Design review of an antibody Fv against a Verrucomicrobiales cytochrome c5 family protein

A threonine near the start of a helix is the landmark of this site, where both antibody chains meet in the starting model. The target is a cytochrome c5 family protein from Verrucomicrobiales, possibly a single domain of it. All structures and binding outcomes here are computed, and none is measured.

Target sequence: MKFTFVVCLTLVSCQPEKESEASSTSEEKSSPAHPWDWEPTDSALVKGKQIYLAECAGCHNEGEEGAPALTKSKEWTKRSEQGLTILYDHAINGFNGPDGEMPARGGTPSLTDEEVKIAVRFIVESAK

Starting Fv: VH: EVQLQQSGAELVRPGALVKLSCKASGFTFTSYAMHWVKQRPEQGLELIGWINPGTGNTIYDPKFQDKASITADTSSNTAYLQLSSLTSEDTAVYYCARDYGIALAYWGQGTTLTVSS VL: DIKMTQSPSSMSASLGESVTITCKASRDVIKDLSWYQQKPWKSPKTLIYYSNNLFDGVPSRFSGSGSGQDYSLTISSLESDDTATYYCLQSFYTPYTFGSGTKLELK

The two are predicted to dock like this:
Amino acid sequence: MKFTFVVCLTLVSCQPEKESEASSTSEEKSSPAHPWDWEPTDSALVKGKQIYLAECAGCHNEGEEGAPALTKSKEWTKRSEQGLTILYDHAINGFNGPDGEMPARGGTPSLTDEEVKIAVRFIVESAK
Amino acid sequence: EVQLQQSGAELVRPGALVKLSCKASGFTFTSYAMHWVKQRPEQGLELIGWINPGTGNTIYDPKFQDKASITADTSSNTAYLQLSSLTSEDTAVYYCARDYGIALAYWGQGTTLTVSS
Amino acid sequence: DIKMTQSPSSMSASLGESVTITCKASRDVIKDLSWYQQKPWKSPKTLIYYSNNLFDGVPSRFSGSGSGQDYSLTISSLESDDTATYYCLQSFYTPYTFGSGTKLELK
């Protein structure tokens, strides 16, 4: 199975596992095939998506290094119900979870608190 | 059910130090931030700050930075608000609150602090 | 710090009327805005979160709207139980900041 989409290839080439490609050739859905394909209309969330794709997606799209996968929408809903204060704090300052370590700011120290928060909001809204 | 049980009313003198408590039950204490809120008589609500009990991280409103110290004890599921160098401006009801999403959805019953000479 | 300008500071209205309370943030708070009702001697209760989501158990006559810097709470078909003070809260910028409150009295 060959995916020509560079983003999918990049993820697959870093991993020995399978990959997937969203295609609308036979699907009725106007909805995105994956949460990271969602196109928000709010300008802050558009920026949040850009930050997520650049800095967070490598771990969170499919759950690399113990990161919670964005495709696990029920799990993300539960995390957001635990409160966004904690989600923001973990993303900004880093977190040692039971399944691994999340680096502060996704490993990009130049991100501002607000940029990190907007990326977290993109995650929460896309998982809905 | 989520419950936040706060310590009883305090009557203290100016210059003293007080430590208010908020005992949590019905949820995993280390999974939620605990917020502290001040309300002076017939006044609005002011957020003092919050603690992440799982990491110990705290954030304060700058105007409370030198007044308040927020701590948590995970063995007793209790958050604390310590107020120092008390003045009449510190006379207020103090609430603890846990968030849900972006809202402060669960509130303690409040602790009345009276600073009187 | 983010300033939350809440208006009006107080209002009177009759049973069955519709009222609107507004909050303006000094910066875009990306719908990290919530509304609270507080009755005398009671802890605040959450009404609305994420600008327009009704919290569980809150009557549907309460509704929220807004984005960016401008938010509102509308109470339709006022009931006597709605006599209270109402607060908005932005929770995007640290420190989180409340509006100054709106005292609603029924005639």

HC and LC mark the binder's heavy and light chains, and residues without either label belong to the target. Numbering is sequential along each chain and follows no antibody scheme.

At the start, the HC loops cover the stretch from Glu81 to Asp89, with HC Asp99 and LC Tyr96 hydrogen bonding to the central threonine, Thr85. The LC loops mainly face a second helix bearing Glu114, Lys117, Ile118 and Arg121. Each step is compared with the parent, the best design up to that point.

Step 1. The edit is LC lysine 31 to arginine, in CDR-L1, where the lysine only grazes Arg121. Predicted binding is essentially unchanged, and the parent stays. The arginine forms a salt bridge with Asp42, while LC Thr94 loses its hydrogen bond to Lys117. The two changes may offset each other, or both may be worth little.

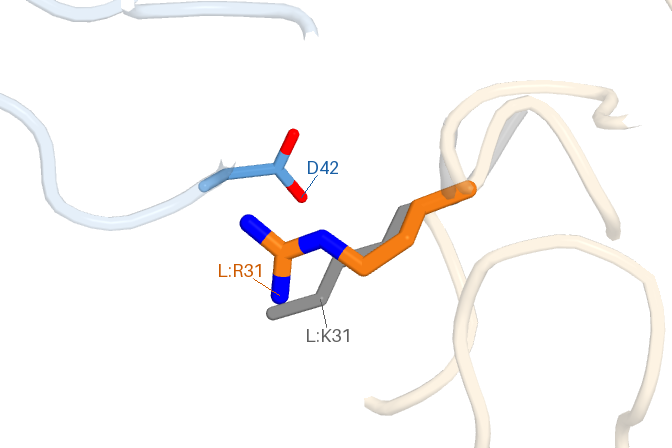
LC lysine 31 to arginine beside Asp42, with the old side chain in gray, the new one in orange and target residues in blue. The close-ups each come from a single predicted structure, whose polar contacts are dashed; the discussion ignores those that don't recur across predictions.

Step 2. LC threonine 94 to glutamine replaces a CDR-L3 residue that hydrogen bonds to Lys117. The modelled interface holds level, so the edit is not carried forward. The glutamine makes only marginal contact with Lys117, which suggests that the threonine's bond contributes little.

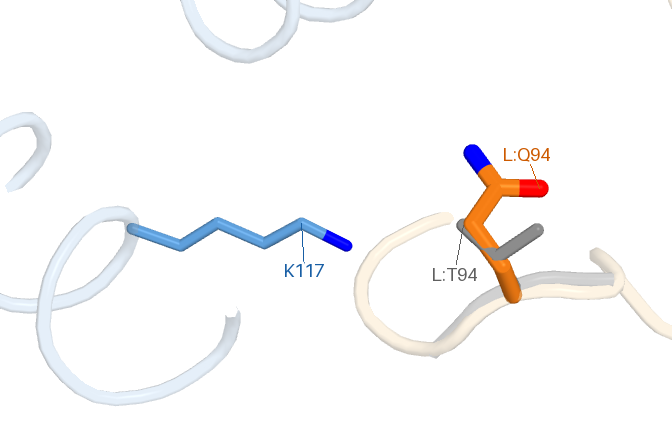
LC threonine 94 to glutamine, shown with Lys117.

Step 3. In CDR-H2, HC threonine 55 to arginine changes a residue in faint contact with Asp89 and His90. The variant is predicted to bind about as well as the parent, which is retained. The arginine pairs with Asp89, and LC Lys31 gains a salt bridge to Asp42. However, HC Asn57 loses its packing against Asp89, and LC Ile30 loses its contacts with Arg121. Asp89 already has polar partners, so another may mostly compete with them.

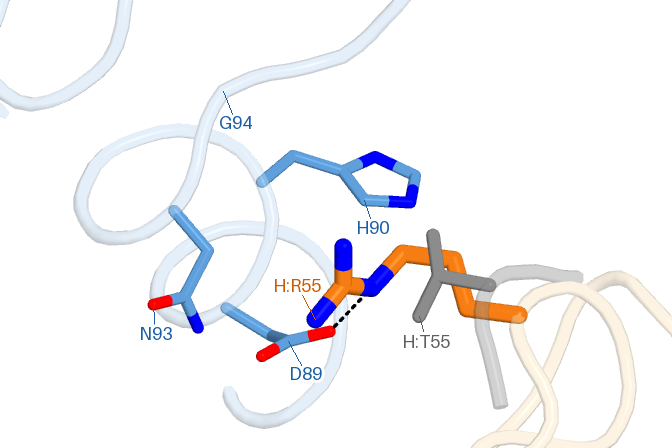
HC threonine 55 to arginine, shown with Asp89, His90, Asn93 and Gly94.

Step 4. This step combines HC tyrosine 32 to phenylalanine with LC aspartate 32 to isoleucine. The tyrosine, in CDR-H1, rests against Gln82. The aspartate, in CDR-L1, hydrogen bonds to Tyr88 and forms a salt bridge with Arg121. The pair underperforms in silico and is dropped. The phenylalanine touches Glu81 and Gln82, while the isoleucine lies against Arg121 and makes neither polar interaction. LC Tyr50 gains a hydrogen bond to Arg121 but leaves Leu84. Removing the arginine's acidic partner is a plausible cause, although neither edit is tested alone.

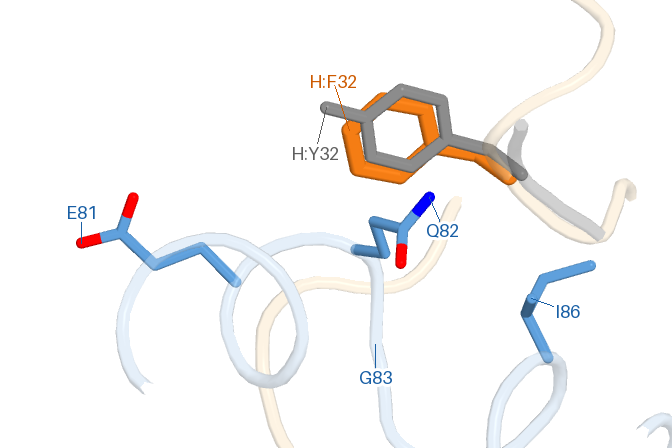
HC tyrosine 32 to phenylalanine, shown with Glu81, Gln82, Gly83 and Ile86.

Step 5. HC tyrosine 32 to serine removes the ring that rests against Gln82. The modelled interface improves, and this design becomes the parent. The serine hydrogen bonds to the backbone of Gln82, so a short polar side chain seems to suit this spot better than a bulky ring. Contacts also shift across the LC, where the bond from LC Thr94 to Lys117 disappears, again suggesting that it is dispensable.

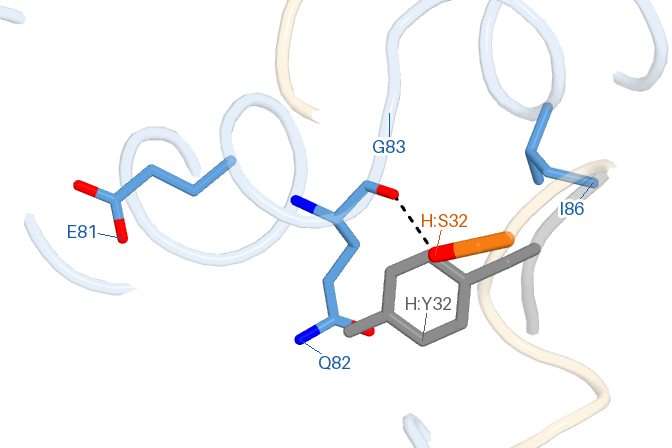
HC tyrosine 32 to serine, shown with Glu81, Gln82, Gly83 and Ile86.

Step 6. Next door in CDR-H1, HC serine 31 to glutamine lengthens a residue that hydrogen bonds to Gln82. The edit is computed to be neutral and is not kept. The glutamine touches Gln82 without the hydrogen bond, so simple contact may serve about as well here.

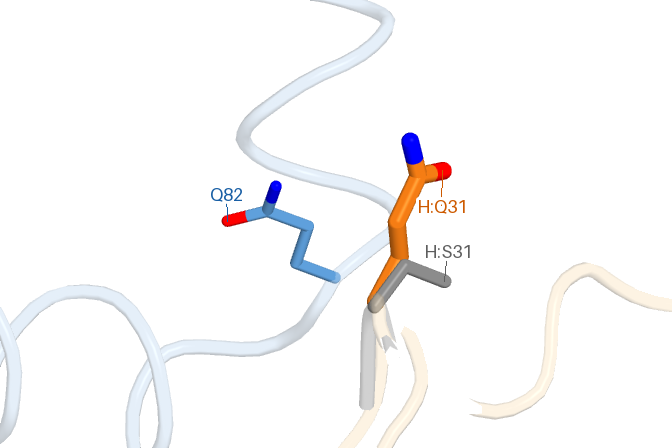
HC serine 31 to glutamine, shown with Gln82.

Step 7. HC aspartate 99 to glutamate alters a CDR-H3 residue that touches Gly83 and hydrogen bonds to both the backbone and side chain of Thr85. The variant is predicted to bind better and takes over as parent. The glutamate preserves those interactions and adds packing against Thr85. An acid generally suits the start of a helix, where backbone NH groups lack partners, and the extra methylene probably lets this one fit more closely.

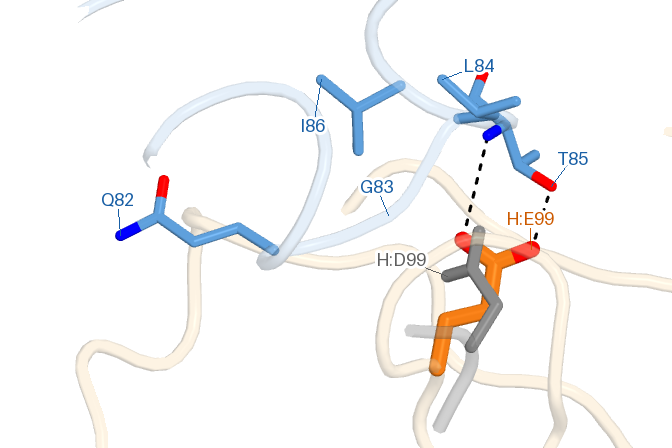
HC aspartate 99 to glutamate, shown with Gly83, Leu84, Thr85 and Ile86.

Step 8. Also in CDR-H3, HC glycine 101 to phenylalanine adds a side chain where only the backbone engages the target, through hydrogen bonds to the backbones of Glu81 and Leu84. The edit is computed to be favorable and is carried forward. The phenylalanine lies against Ser80, Glu81 and Leu84, and its backbone now bonds to Ser80 and Leu84. HC Tyr100 loses a hydrogen bond to Glu81, while HC Ser31 makes one to Gln82. The ring likely helps by covering surface that glycine leaves open, particularly the nonpolar Leu84.

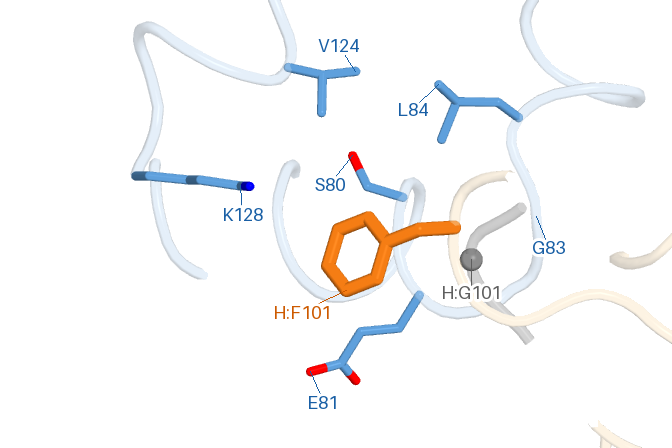
HC glycine 101 to phenylalanine, shown with Ser80, Glu81, Gly83 and Leu84.

Step 9. HC serine 31 to asparagine is paired with HC asparagine 52 to tryptophan. The serine hydrogen bonds to Gln82, and the CDR-H2 asparagine touches Ile86 and hydrogen bonds to Asp89 and His90. The modelled interface deteriorates sharply, and the parent stands. HC Asn31 only brushes Gln82, and HC Trp52 keeps the Ile86 contact but neither hydrogen bond. HC Ser32 also loses its bond to Gln82, and HC Ala33 loses Thr85 and Ile86. Since HC position 31 tolerates glutamine, the likelier cause is the bulky tryptophan displacing CDR-H1, but this step cannot separate the edits.

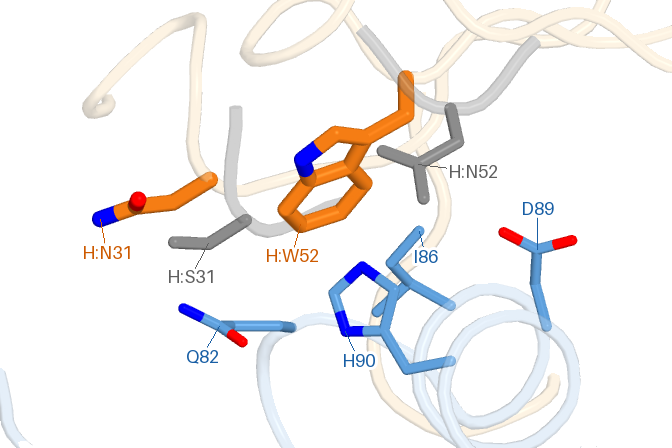
HC asparagine 52 to tryptophan and HC serine 31 to asparagine, shown with Gln82, Ile86, Asp89 and His90.

Step 10. The edits are HC asparagine 57 to arginine and HC glutamate 99 to proline. The CDR-H2 asparagine touches and hydrogen bonds to Asp89. The glutamate contacts Gly83 and bonds to Thr85 and the Leu84 backbone. In silico the pair performs on a par with the parent, and neither edit is kept. The arginine forms a salt bridge with Asp89, touches Asn93 and bonds to the Gly94 backbone. The proline retains only the Gly83 contact, but HC His35 now touches and hydrogen bonds to Thr85. These gains may compensate for the glutamate's lost bonds.

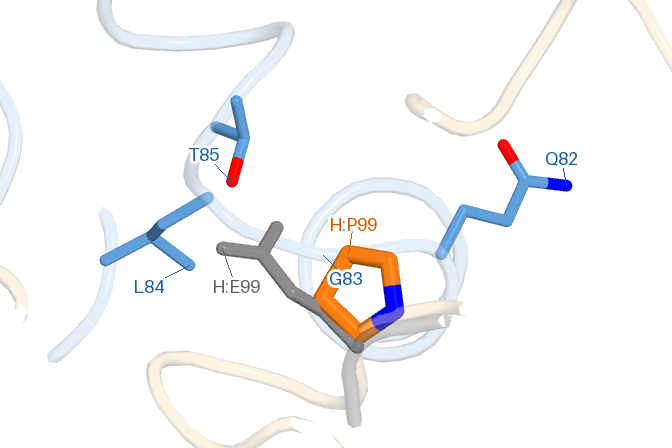
HC glutamate 99 to proline, shown with Gln82, Gly83, Leu84 and Thr85.

Step 11. HC serine 31 to leucine puts a nonpolar side chain in place of the hydroxyl that bonds to Gln82. Predicted binding hardly moves, and the serine stays. Leucine simply leans against Gln82, as glutamine does in step 6, so this position appears permissive.

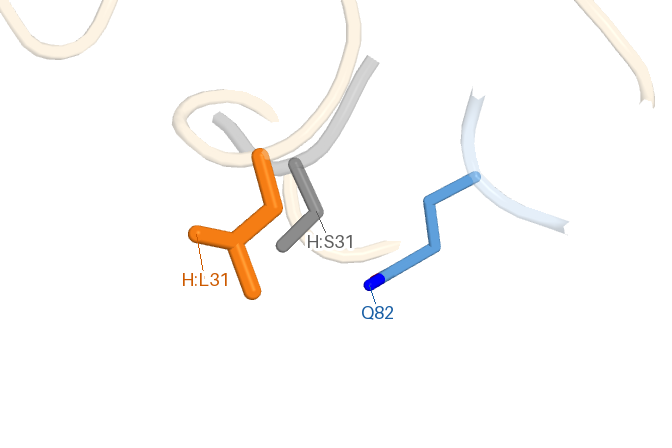
HC serine 31 to leucine, shown with Gln82.

Step 12. LC aspartate 32 to glutamate comes with LC tyrosine 50 to phenylalanine. The aspartate bonds to Tyr88 and pairs with Arg121, and the CDR-L2 tyrosine lies against Arg121. This combination outperforms the parent in silico and replaces it. The glutamate keeps both polar interactions and adds packing against Tyr88 and Arg121. The phenylalanine touches Leu84 as well as Arg121, while HC Phe101 loses its backbone bond to Ser80. Closer packing around an intact salt bridge may explain the gain, though neither edit can be credited individually.

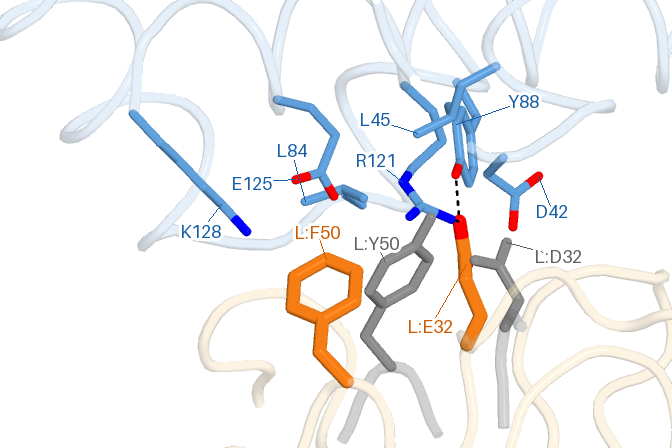
LC aspartate 32 to glutamate and LC tyrosine 50 to phenylalanine, shown with Leu84, Tyr88, Arg121 and Glu125.

Step 13. HC asparagine 57 to arginine is tried alone, replacing the residue that touches and hydrogen bonds to Asp89. The modelled interface neither improves nor deteriorates, so the asparagine remains. The arginine again pairs with Asp89 and reaches Asn93 and the Gly94 backbone. The cost of desolvating and ordering a long charged side chain may cancel these contacts. Although the parent differs, this result also hints that the proline in step 10 is tolerated without much help from the arginine.

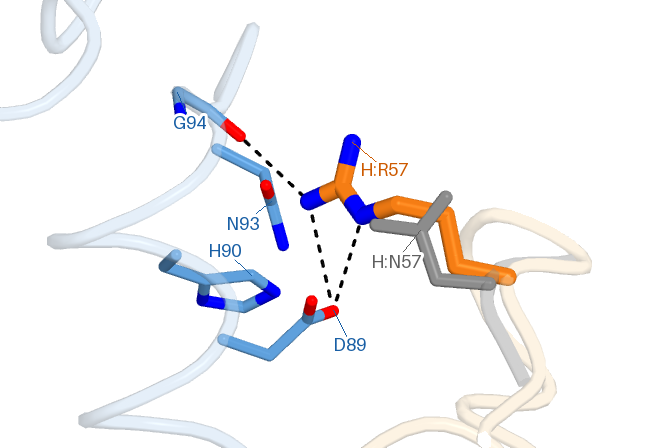
HC asparagine 57 to arginine, shown with Asp89, His90, Asn93 and Gly94.

Step 14. LC isoleucine 30 to valine shortens a CDR-L1 residue that touches Ala44 and hydrogen bonds to Arg121 through its own backbone. The computed outcome matches the parent's, and the edit is set aside. Valine keeps both interactions, so the extra carbon of isoleucine appears to add little.

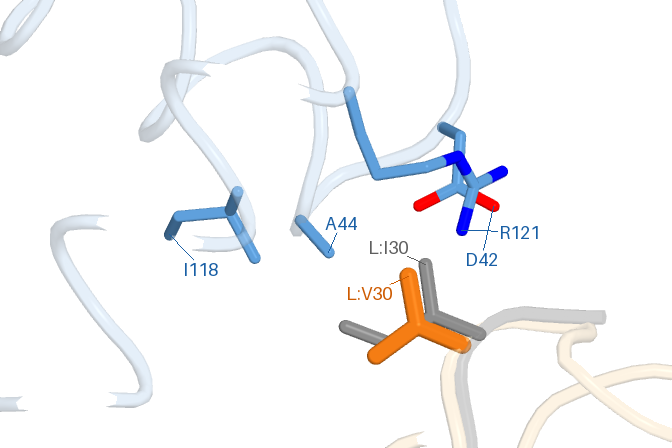
LC isoleucine 30 to valine, shown with Asp42, Ala44, Ile118 and Arg121.

The best design overall comes from step 12 and carries HC Ser32, HC Glu99, HC Phe101, LC Glu32 and LC Phe50. It is predicted to bind far better than the starting Fv, and its interface is modelled with confidence.

Final Fv: VH: EVQLQQSGAELVRPGALVKLSCKASGFTFTSSAMHWVKQRPEQGLELIGWINPGTGNTIYDPKFQDKASITADTSSNTAYLQLSSLTSEDTAVYYCAREYFIALAYWGQGTTLTVSS VL: DIKMTQSPSSMSASLGESVTITCKASRDVIKELSWYQQKPWKSPKTLIYFSNNLFDGVPSRFSGSGSGQDYSLTISSLESDDTATYYCLQSFYTPYTFGSGTKLELK

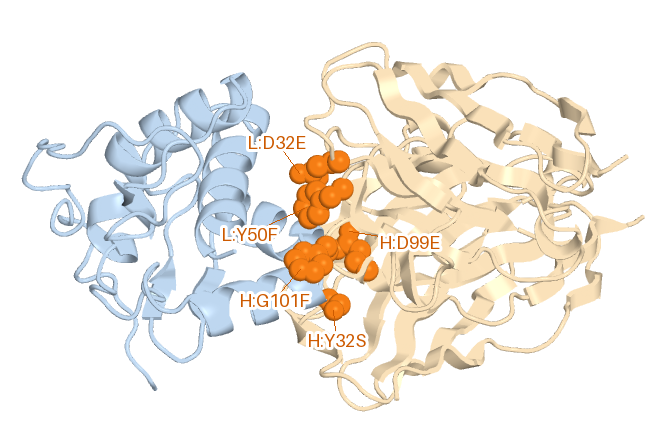
The whole final complex, with the target in pale blue, the binder in pale orange and the side chains that differ from the start as orange spheres.

For this target, the predictions favor a close fit along the stretch from Ser80 to Thr85. That means a small hydrogen-bonding residue at HC 32 for the Gln82 backbone and an aromatic ring at HC 101 over Leu84. Thr85 is best served by glutamate at HC 99, although proline appears tolerable when HC His35 supplies a bond. On the LC side, the models favor an acid at LC 32 for Tyr88 and Arg121, with glutamate there and phenylalanine at LC 50 supported as a pair. LC Phe92 contacts Glu114, Lys117 and Ile118 in both the starting and final models, but is never varied.

The predictions argue for keeping a compact polar residue at HC 52 beside Asp89 and His90. Tryptophan there and isoleucine at LC 32 are best avoided, with the caveat that each is seen only in a double edit. Added arginines facing Asp42 or Asp89 bring no computed benefit despite their salt bridges, and the single edits at HC 31, LC 30 and LC 94 leave predicted binding about where it is.